Side-chain replacements in an antibody Fv against a Tctex-type dynein light chain

The site on this Tctex-type dynein light chain posed a problem of polar recognition. Its largely helical surface mixed acids and lysines with amides and threonines, and offered few purely hydrophobic side chains. A binder had to find nonpolar surface to cover while supplying partners for the polar groups it took away from water.

Target sequence: MDDSREESQFIVDDVSKTIKEAIETTIGGNAYQHDKVNNWTGQVVENCLTVLTKEQKPYKYIVTAMIMQKNGAGLHTASSCYWNNDTDGSCTVRWENKTMYCIVSVFGLAV

Starting Fv: VH: EVQLVQSGAEVKKPGESLKISCKGSGYDIAKHWMHWVRQAPGQRLEWMGSIYLYYGRLAYNQKFKDRFVFSLDTSVSTAYLQISSLKAEDTAVYYCARELGPLLDYWGQGTTVTVSS VL: DIQMTQSPSSVSASVGDRVTITCSASQGINFFLNWYQQKPGKAPKLLIYHIFILQSGVPSRFSGSGSGTDFTLTISSLQPEDFATYYCQYLGLHPVTFGGGTKLEIK

Predicted starting complex, target first:
């Protein structure tokens, strides 16, 4: 078998960089704005998907984004995946500034 | 401080070849799409294509699939546009530009190419 | 392939005027609409990306709007340094396309 599988792997560090860049270009330098967060969450998701899709790796992707105002409220989330542990992967980035959190998860399922 | 610095102006005759360089500093040029954009005198910006070396991807505008070759040498942090069999219609300014996510945030200063007999 | 149609092709205006430039896509392009400013002899400069977002260092007199297929760049009070050519661009999946440009001239 040839060694080209590295090009077709879910590489967490690369996906993490993609997520961080998507968050920074979309909401970096902004405070929480209730009337804009719907748009921002959609843009972060679409940015991630477009960047990942252009890499042309043999994966289906699921991307979720959450933006939460820093106001003392609690948030708990969980996910569970029944998949192939050898080929499939996920990456979650927890980003924050002074006024908000942005939590983005990417799940990659090999095809 | 990301910076893209292109090679100097070229004056060529039809049928010759040339190779434009675009040296990137302040980032890893292999891990970003690098775009090539052409602008003939008085004309619109025209996307020629892009290269993403880390995963070995190339995308060409169909108009530029012949005679135009993109490459990248990470050892000198430089992208290249090679044009063969030059024609008068290749007279233009050629730009390199870095993609950060789906946007072109840094551009080279442009390389003016003049093709005349 | 997505075609970007920009209008007007040129506009004459005075300092202090409000100027609007439009860009239409041949199909929906989501948020992947960028605006560039180009002065003669210079490389294009990113002005606004993803319809609304001002690039760092861009004055607040510039704004973007639109959705789906129809987009607008607005300069609220024209300054002498704003006389340039403006391009819209689709940049999402390949291929990438630019609008035809709008040259903004002194009246």
């Amino acid at each position: 078998m040839d060694d080209s599988r590295e090009e077709s792997q879910f590489i967490v560090d690369d996906v993490s960089k993609t997520i961080k860049e998507a968050i920074e270009t979309t909401i970096g330098g902004n405070a929480y704005q209730h009337d804009k967060v719907n748009n921002w969450t959609g843009q972060v998701v679409e940015n991630c998907l477009t960047v990942l899709t252009k890499e042309q790796k043999p994966y289906k992707y699921i991307v979720t984004a959450m933006i939460m105002q820093k106001n003392g409220a609690g948030l708990h989330t969980a996910s569970s995946c029944y998949w192939n542990n050898d080929t499939d992967g996920s990456c979650t980035v927890r980003w924050e500034n002074k006024t908000m959190y942005c939590i983005v998860s990417v799940f990659g399922l090999a095809v | 401080e990301v910076q893209l610095v292109q090679s100097g102006a070229e004056v060529k005759k039809p049928g010759e070849s040339l190779k434009i360089s675009c040296k990137g500093s302040g980032y890893d040029i292999a891990k970003h799409w690098m775009h090539w954009v052409r602008q003939a005198p008085g004309q619109r910006l025209e996307w020629m294509g892009s290269i993403y070396l880390y995963y070995g991807r190339l995308a060409y505008n169909q108009k530029f699939k012949d005679r135009f070759v993109f490459s990248l040498d990470t050892s000198v942090s430089t992208a290249y546009l090679q044009i063969s069999s030059l024609k008068a219609e290749d007279t233009a300014v050629y730009y390199c530009a870095r993609e950060l996510g789906p946007l072109l945030d840094y551009w080279g200063q442009g390389t003016t190419v003049t093709v005349s007999s | 392939d997505i075609q970007m149609t920009q209008s007007p092709s040129s506009v004459s205006a005075s300092v202090g005027d409000r100027v609007t430039i439009t860009c239409s896509a041949s199909q929906g392009i989501n948020f992947f609409l960028n605006w560039y400013q180009q002065k003669p002899g210079k490389a294009p400069k990113l002005l606004i990306y993803h319809i609304f977002i001002l690039q760092s260092g861009v004055p607040s007199r510039f704004s973007g709007s639109g959705s789906g297929t129809d987009f607008t760049l607005t300069i609220s009070s024209l300054q002498p340094e704003d006389f340039a050519t403006y391009y819209c661009q689709y940049l999402g999946l390949h291929p990438v396309t630019f609008g035809g440009g709008t040259k903004l001239e002194i009246k």

All structures and binding effects here were predicted by computation, and none was measured. H: and L: mark the binder's heavy and light chains, and residues without a prefix belong to the target. Numbering runs sequentially along each chain rather than by an antibody scheme.

In the starting model, H:E99 formed a salt bridge with K54, while H:W33 lay against that lysine and the backbone of L:G92 hydrogen-bonded to it. CDR-H2 reached D14 and the stretch from E55 to K57, and the light chain met T25, T26, Q43, E46, T50 and T53. Each mutant was made from the baseline, meaning the best design up to that point, and compared with it.

Mutant 1. Under L:G92->W, interaction with the target was predicted to be strongly disfavoured. This CDR-L3 glycine had bonded to K54 through its backbone, and with tryptophan the complex could not be modelled reliably. An indole probably needed more room than the position offered. The baseline was kept.

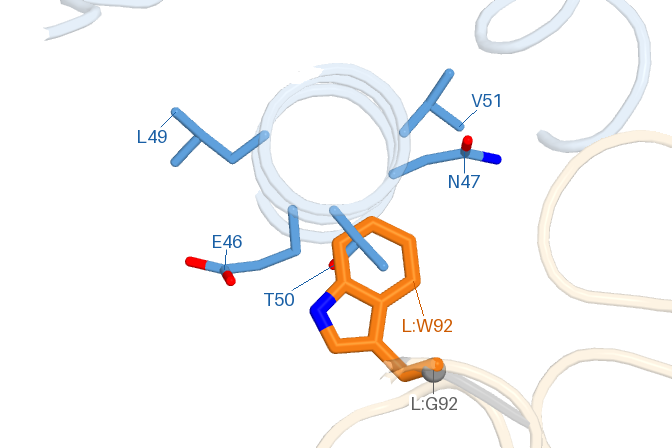
L:G92->W laid onto the baseline pose near E46, N47 and T50, with the old residue in gray, the new side chain in orange and target residues in blue. Only one of the repeated predictions is pictured each time, with dashes for its possible hydrogen bonds; the text counts only contacts that most of the models share.

Mutant 2. Against the baseline, L:F31->Y with L:G92->A likely tied on predicted binding. The CDR-L1 tyrosine extended the phenylalanine's contact with Q43 to G42 and E46, and alanine preserved the backbone bond to K54. L:L93 gained contact with K54, while L:F32 lost T50. A methyl group thus seemed to fit at L:92, but neither replacement was kept.

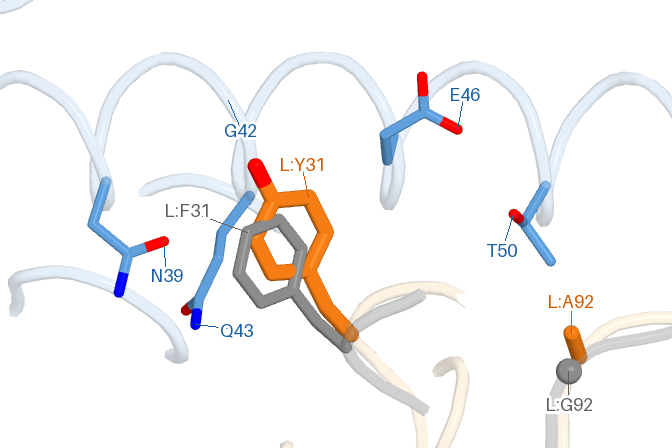
L:F31->Y and L:G92->A, with G42, Q43, E46 and T50.

Mutant 3. Relative to the baseline, H:L103->G probably bound far worse in the model. The leucine had made no consistent target contact, yet its removal left no dependable pose. Contacts did not explain this. The side chain may have supported CDR-H3, which a flexible glycine would do poorly. The leucine stayed.

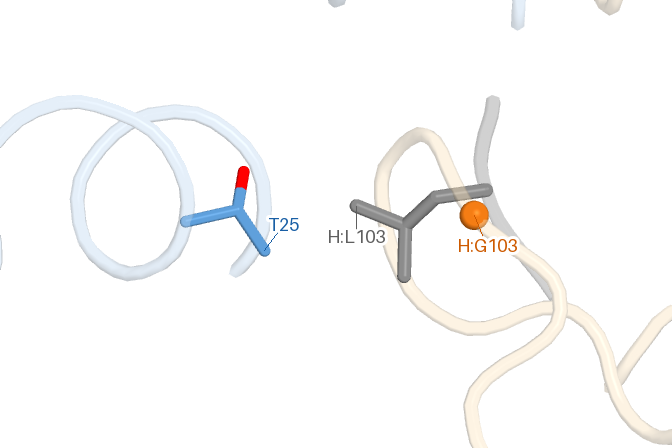
H:L103->G laid onto the baseline pose beside T25.

Mutant 4. L:Y49->L on the target: a probable impairment, as computed. The framework tyrosine had rested against T25 and hydrogen-bonded to its backbone. Leucine kept the nonpolar contact but had no hydroxyl, so the lost bond was the likeliest cost. The tyrosine was retained.

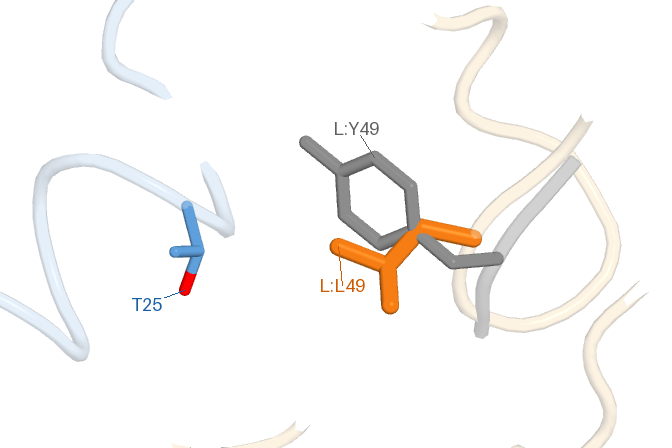
L:Y49->L beside T25.

Mutant 5. With H:W33->E and L:G92->E, the modelled interaction was heavily disfavoured, and the pair was dropped. Both original residues had engaged K54, and the mutant had no trustworthy pose. Acids might seem suited to a lysine, but K54 already had H:E99 as a partner. Loss of the indole cover, excess negative charge or crowding at L:92 could each have been responsible.

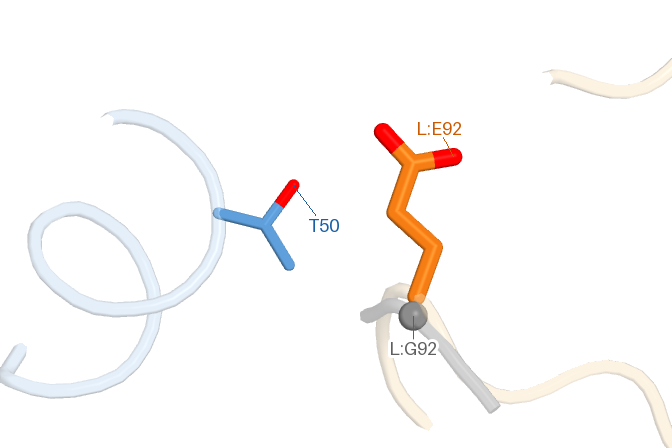
L:G92->E laid onto the baseline pose beside T50.

Mutant 6. H:Y52->Q with H:G101->Y likely lost to the baseline on predicted binding, by a wide margin. H:Y52 in CDR-H2 had only grazed E55, and H:G101 in CDR-H3 had grazed N47 and V51. The mutant could not be placed with confidence. One replacement may have removed structural support or the other added too much bulk, and both were discarded.

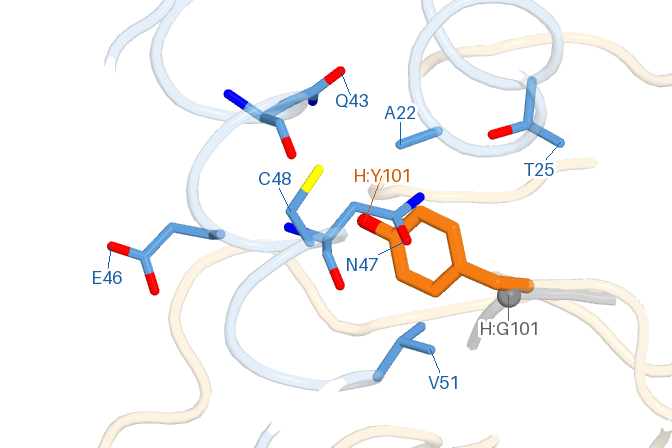
H:G101->Y laid onto the baseline pose among A22, T25, N47 and V51.

Mutant 7. By prediction, L:H50->Q with L:I53->Q probably bound about as well as the baseline. In CDR-L2, L:Q50 turned faint contacts into hydrogen bonds with Q43 and N47. L:Q53 traded isoleucine's nonpolar contact with T26 for bonds to the T26 backbone and Q43. Exposed amides already bond well to water, which may explain why the new bonds brought no net gain. The baseline stood.

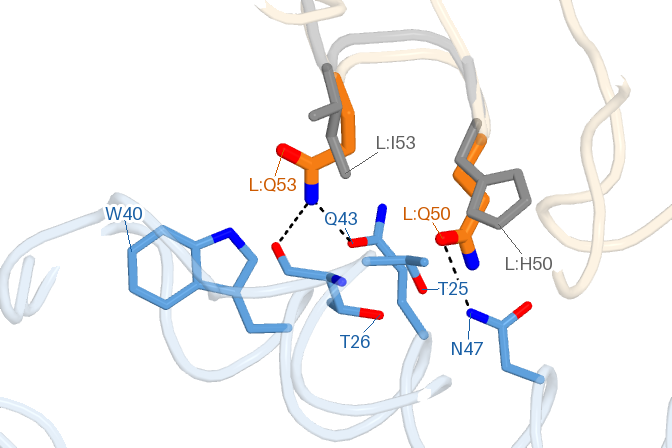
L:H50->Q and L:I53->Q, with T26, Q43 and N47.

Mutant 8. H:Y55->R with L:Y49->K on the target: a probable severe impairment in the calculation. H:Y55 had bonded to D14 and lain along E55 and K57, and L:Y49 had held T25. Exchanging both rings for flexible cations left no credible pose, despite the nearby acids. Mutant 4 made L:49 a suspect, though the shares could not be separated. Both tyrosines stayed.

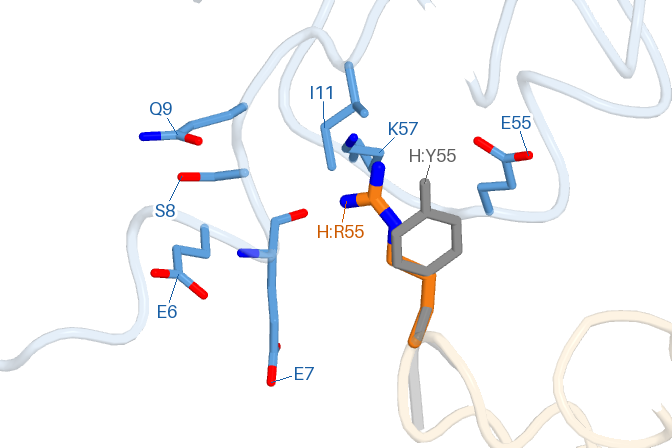
H:Y55->R laid onto the baseline pose near E7, I11, E55 and K57.

Mutant 9. Under H:Y52->N with L:G92->R, binding was expected to be strongly disfavoured. The originals had brushed E55 and bonded to K54, respectively, and the mutant's placement was too uncertain to read new contacts. Arginine put bulk and positive charge near a lysine, a plausible cost, but the loss of the H:52 ring could also have mattered. Neither was adopted.

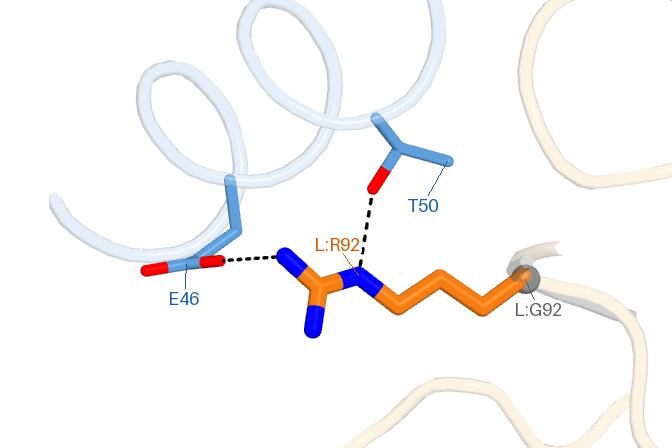
L:G92->R, with E46 and T50.

Mutant 10. Against the baseline, H:P102->L likely won on predicted binding. The CDR-H3 proline had made only glancing contact with N47, T50 and V51, whereas leucine nestled against them. Its longer reach plausibly covered the methyl groups of T50 and V51, a scarce nonpolar patch. Elsewhere, H:K31 gained a backbone bond to K17, H:Y54 reached E6, and H:R57 bonded to the E7 backbone. This became the baseline.

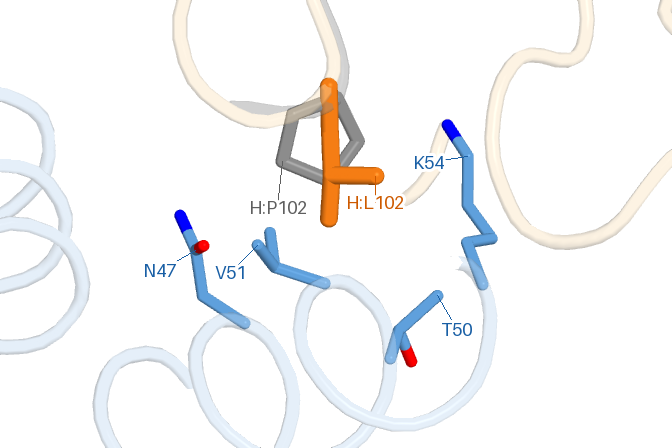
H:P102->L, with N47, T50, V51 and K54.

Mutant 11. Relative to the new baseline, H:L100->G with L:F31->S probably bound much worse, as modelled. H:L100 had leaned on E21, and glycine made no lasting contact. L:F31 had covered Q43, E46 and N47, while serine just reached Q43. Heavy-chain bonds to K17 and E7 also disappeared. Shrinking both side chains apparently gave up useful buried surface, and the mutant was set aside.

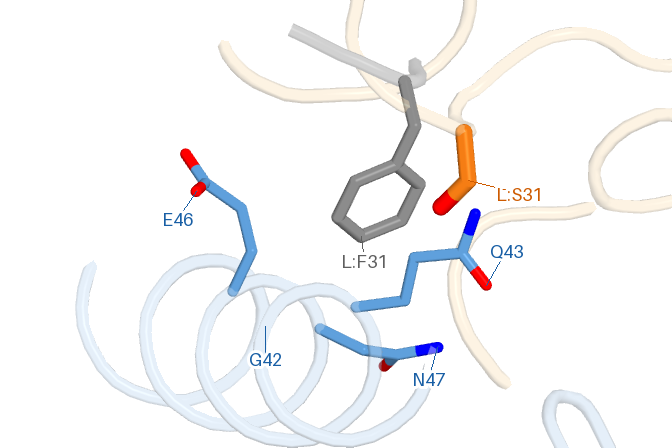
L:F31->S, with Q43, E46 and N47.

Mutant 12. H:Y52->N with H:L102->P on the target: a probable large impairment, by prediction. The restored proline touched T50 but gave up N47 and V51, and H:Y55 lost its bond to D14 while gaining one to E55. Neither residue at H:52 contacted the target consistently. Undoing mutant 10 probably explained part of the loss, and asparagine may have unsettled CDR-H2. The baseline was unchanged.

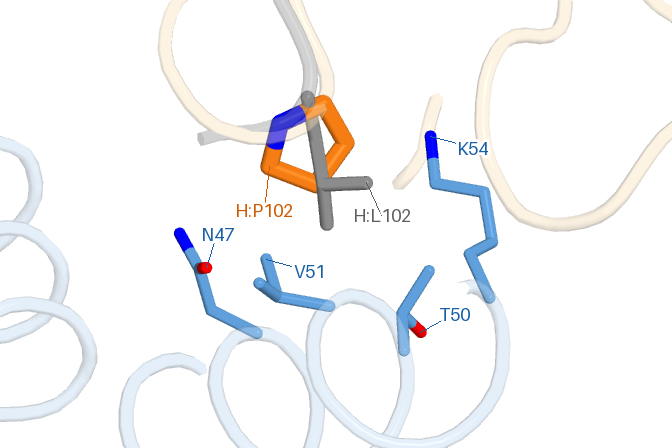
H:L102->P, with N47, T50, V51 and K54.

Mutant 13. With H:H32->Y and H:G101->Q, the computed interaction was favoured. In CDR-H1, histidine's bond to K17 gave way to a ring lying along K17 and E21 and a hydrogen bond to E21. Glutamine settled against E21, A22 and T25 and bonded to the T18 backbone, where glycine had made only faint contacts. The peripheral contacts gained in mutant 10 were lost. Better coverage of this helix probably outweighed them, though neither replacement could be credited alone. Both entered the baseline.

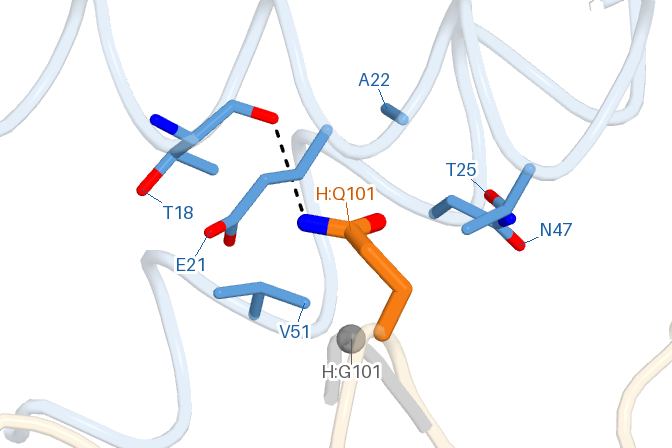
H:G101->Q, with T18, E21, A22 and T25.

Mutant 14. H:R57->Y with H:L100->A likely lost heavily to the baseline on predicted binding. The CDR-H2 arginine had formed a salt bridge with E7 and bonded to the backbones of E55 and Q56, while the leucine had covered E21 and T25. No reliable pose emerged. Tyrosine could not supply guanidinium's charge or multiple donors, and alanine lacked leucine's reach, so either could have hurt. Both were rejected.

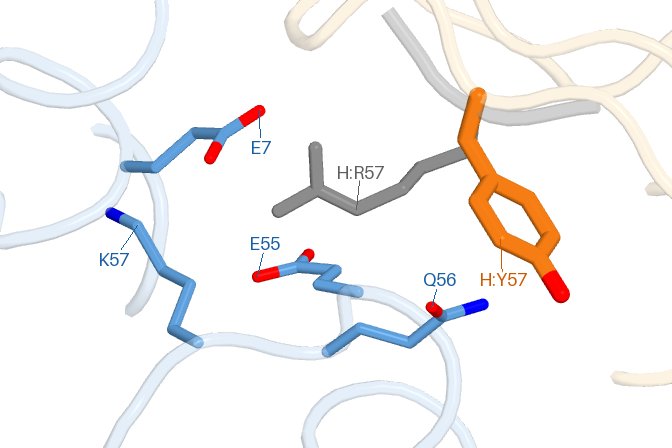
H:R57->Y laid onto the baseline pose near E7, E55, Q56 and K57.

Mutant 15. Compared with the baseline, H:L102->F with L:F32->L probably bound far worse in the prediction. H:L102 had fitted against N47, T50 and V51, and L:F32 against E46 and T50. Swapping ring and branched chain preserved the overall hydrophobicity but left the pose unresolved, suggesting that shape mattered around T50. The swap was not kept.

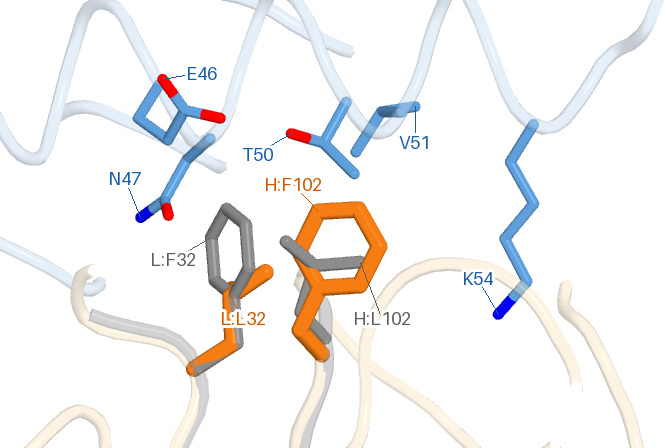
H:L102->F and L:F32->L, with E46, N47, T50 and V51.

Mutant 16. H:L102->R with L:G92->Y on the target: a probable major impairment, as modelled. Arginine put a charge where leucine had covered T50 and V51, and tyrosine put a ring where glycine had bonded to K54. No convincing pose resulted. Crowding at L:92 would echo mutant 1, so the cost of arginine itself remained unknown. The baseline held.

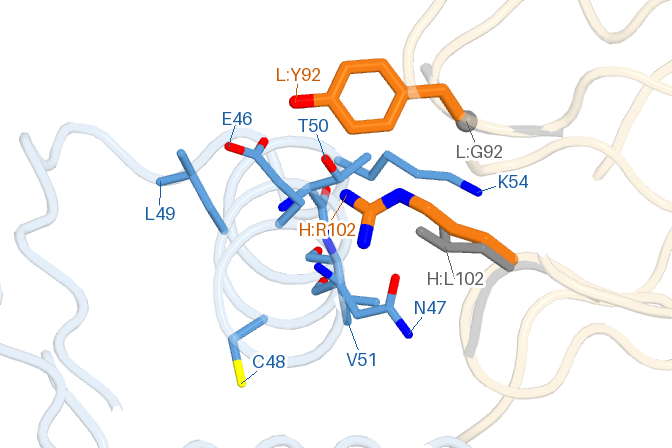
H:L102->R and L:G92->Y laid onto the baseline pose near E46, T50, V51 and K54.

Mutant 17. Under H:Q101->V with H:L103->F, interaction with the target was predicted to be favoured. Valine gave up the T18 bond and the T25 contact, kept E21 and A22, and added N47. Phenylalanine reached T25, which leucine had not steadily done, while H:L100 lost E21. Closer nonpolar packing between the helices may have repaid the lost bond, although the individual contributions were not isolated. The pair was carried forward.

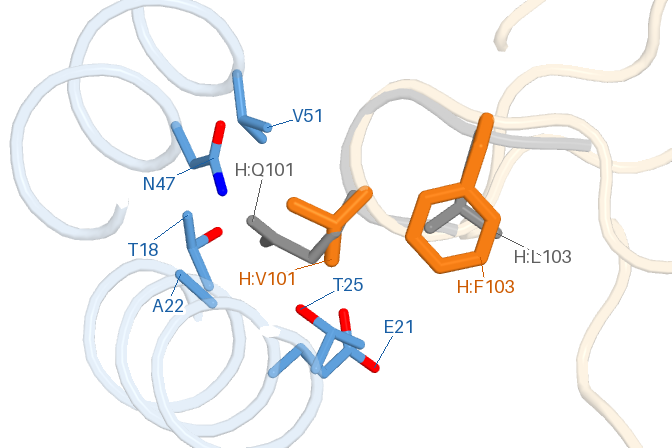
H:Q101->V and H:L103->F, with E21, A22, T25 and N47.

Mutant 18. Against the baseline, H:Y55->F likely tied on computed binding. Phenylalanine lost the hydrogen bonds to D14 and K57 but still lay along E55 and K57. H:K31 regained its backbone bond to K17, and H:Y52 lost contact with E55. The hydroxyl appeared dispensable, perhaps because H:Y54 also served D14. The tyrosine was retained.

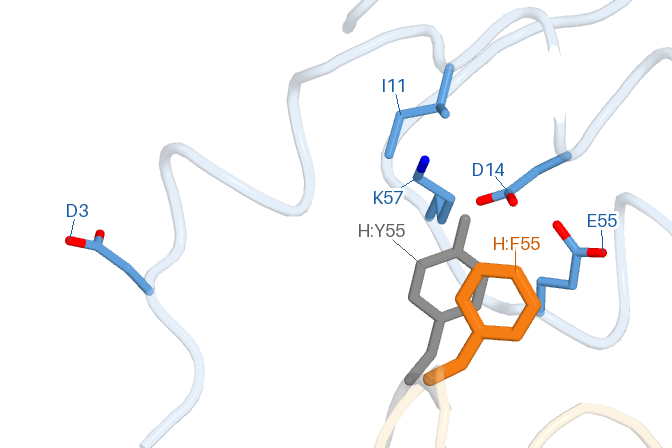
H:Y55->F, with D14, E55 and K57.

The best design overall was mutant 17, which differed from the start by H:H32->Y, H:G101->V, H:P102->L and H:L103->F. It was predicted to bind far better than the starting Fv, and its interface was modelled with confidence.

Final Fv: VH: EVQLVQSGAEVKKPGESLKISCKGSGYDIAKYWMHWVRQAPGQRLEWMGSIYLYYGRLAYNQKFKDRFVFSLDTSVSTAYLQISSLKAEDTAVYYCARELVLFLDYWGQGTTVTVSS VL: DIQMTQSPSSVSASVGDRVTITCSASQGINFFLNWYQQKPGKAPKLLIYHIFILQSGVPSRFSGSGSGTDFTLTISSLQPEDFATYYCQYLGLHPVTFGGGTKLEIK

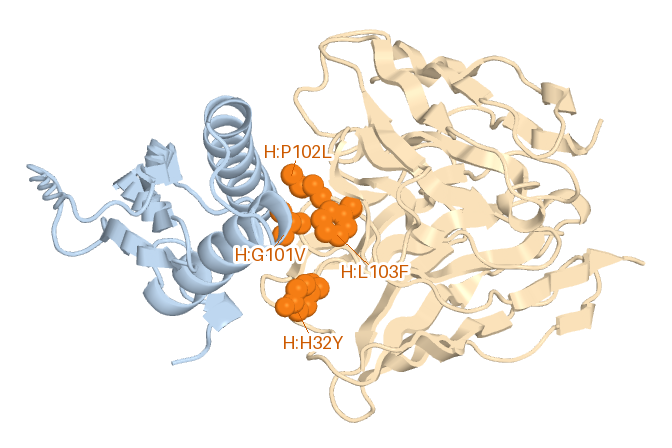
The whole final complex, with the target in pale blue, the binder in pale orange and the side chains that differ from the start as orange spheres.

For this target, the predictions favoured a nonpolar CDR-H3 fitted against the helices: a compact valine at H:101 by A22 and N47, leucine at H:102 on T50 and V51, and leucine at H:100 and phenylalanine at H:103 on T25. Only the gain at H:102 was isolated. Aromatic rings surrounded this centre, with H:Y32 along K17 and E21, H:W33 on K54, H:Y55 along E55 and K57, and L:F31 and L:F32 along the stretch from G42 to T50.

The favoured designs also kept specific polar partners: H:E99 for K54, H:R57 for E7 and the E55 and Q56 backbones, H:Y54 for D14, and L:Y49 for the T25 backbone. Of these, only L:Y49 was tested alone. Extra amide bonds from CDR-L2 brought no predicted gain, and the H:Y55 hydroxyl seemed optional.

The predictions argued against anything larger than alanine at L:92, glycine at H:103 and leucine at L:49. On the weaker evidence of paired replacements, they also discouraged shrinking H:L100, removing the H:Y52 ring, placing large rings at H:101 or H:102, and trading fitted rings or leucines for charges.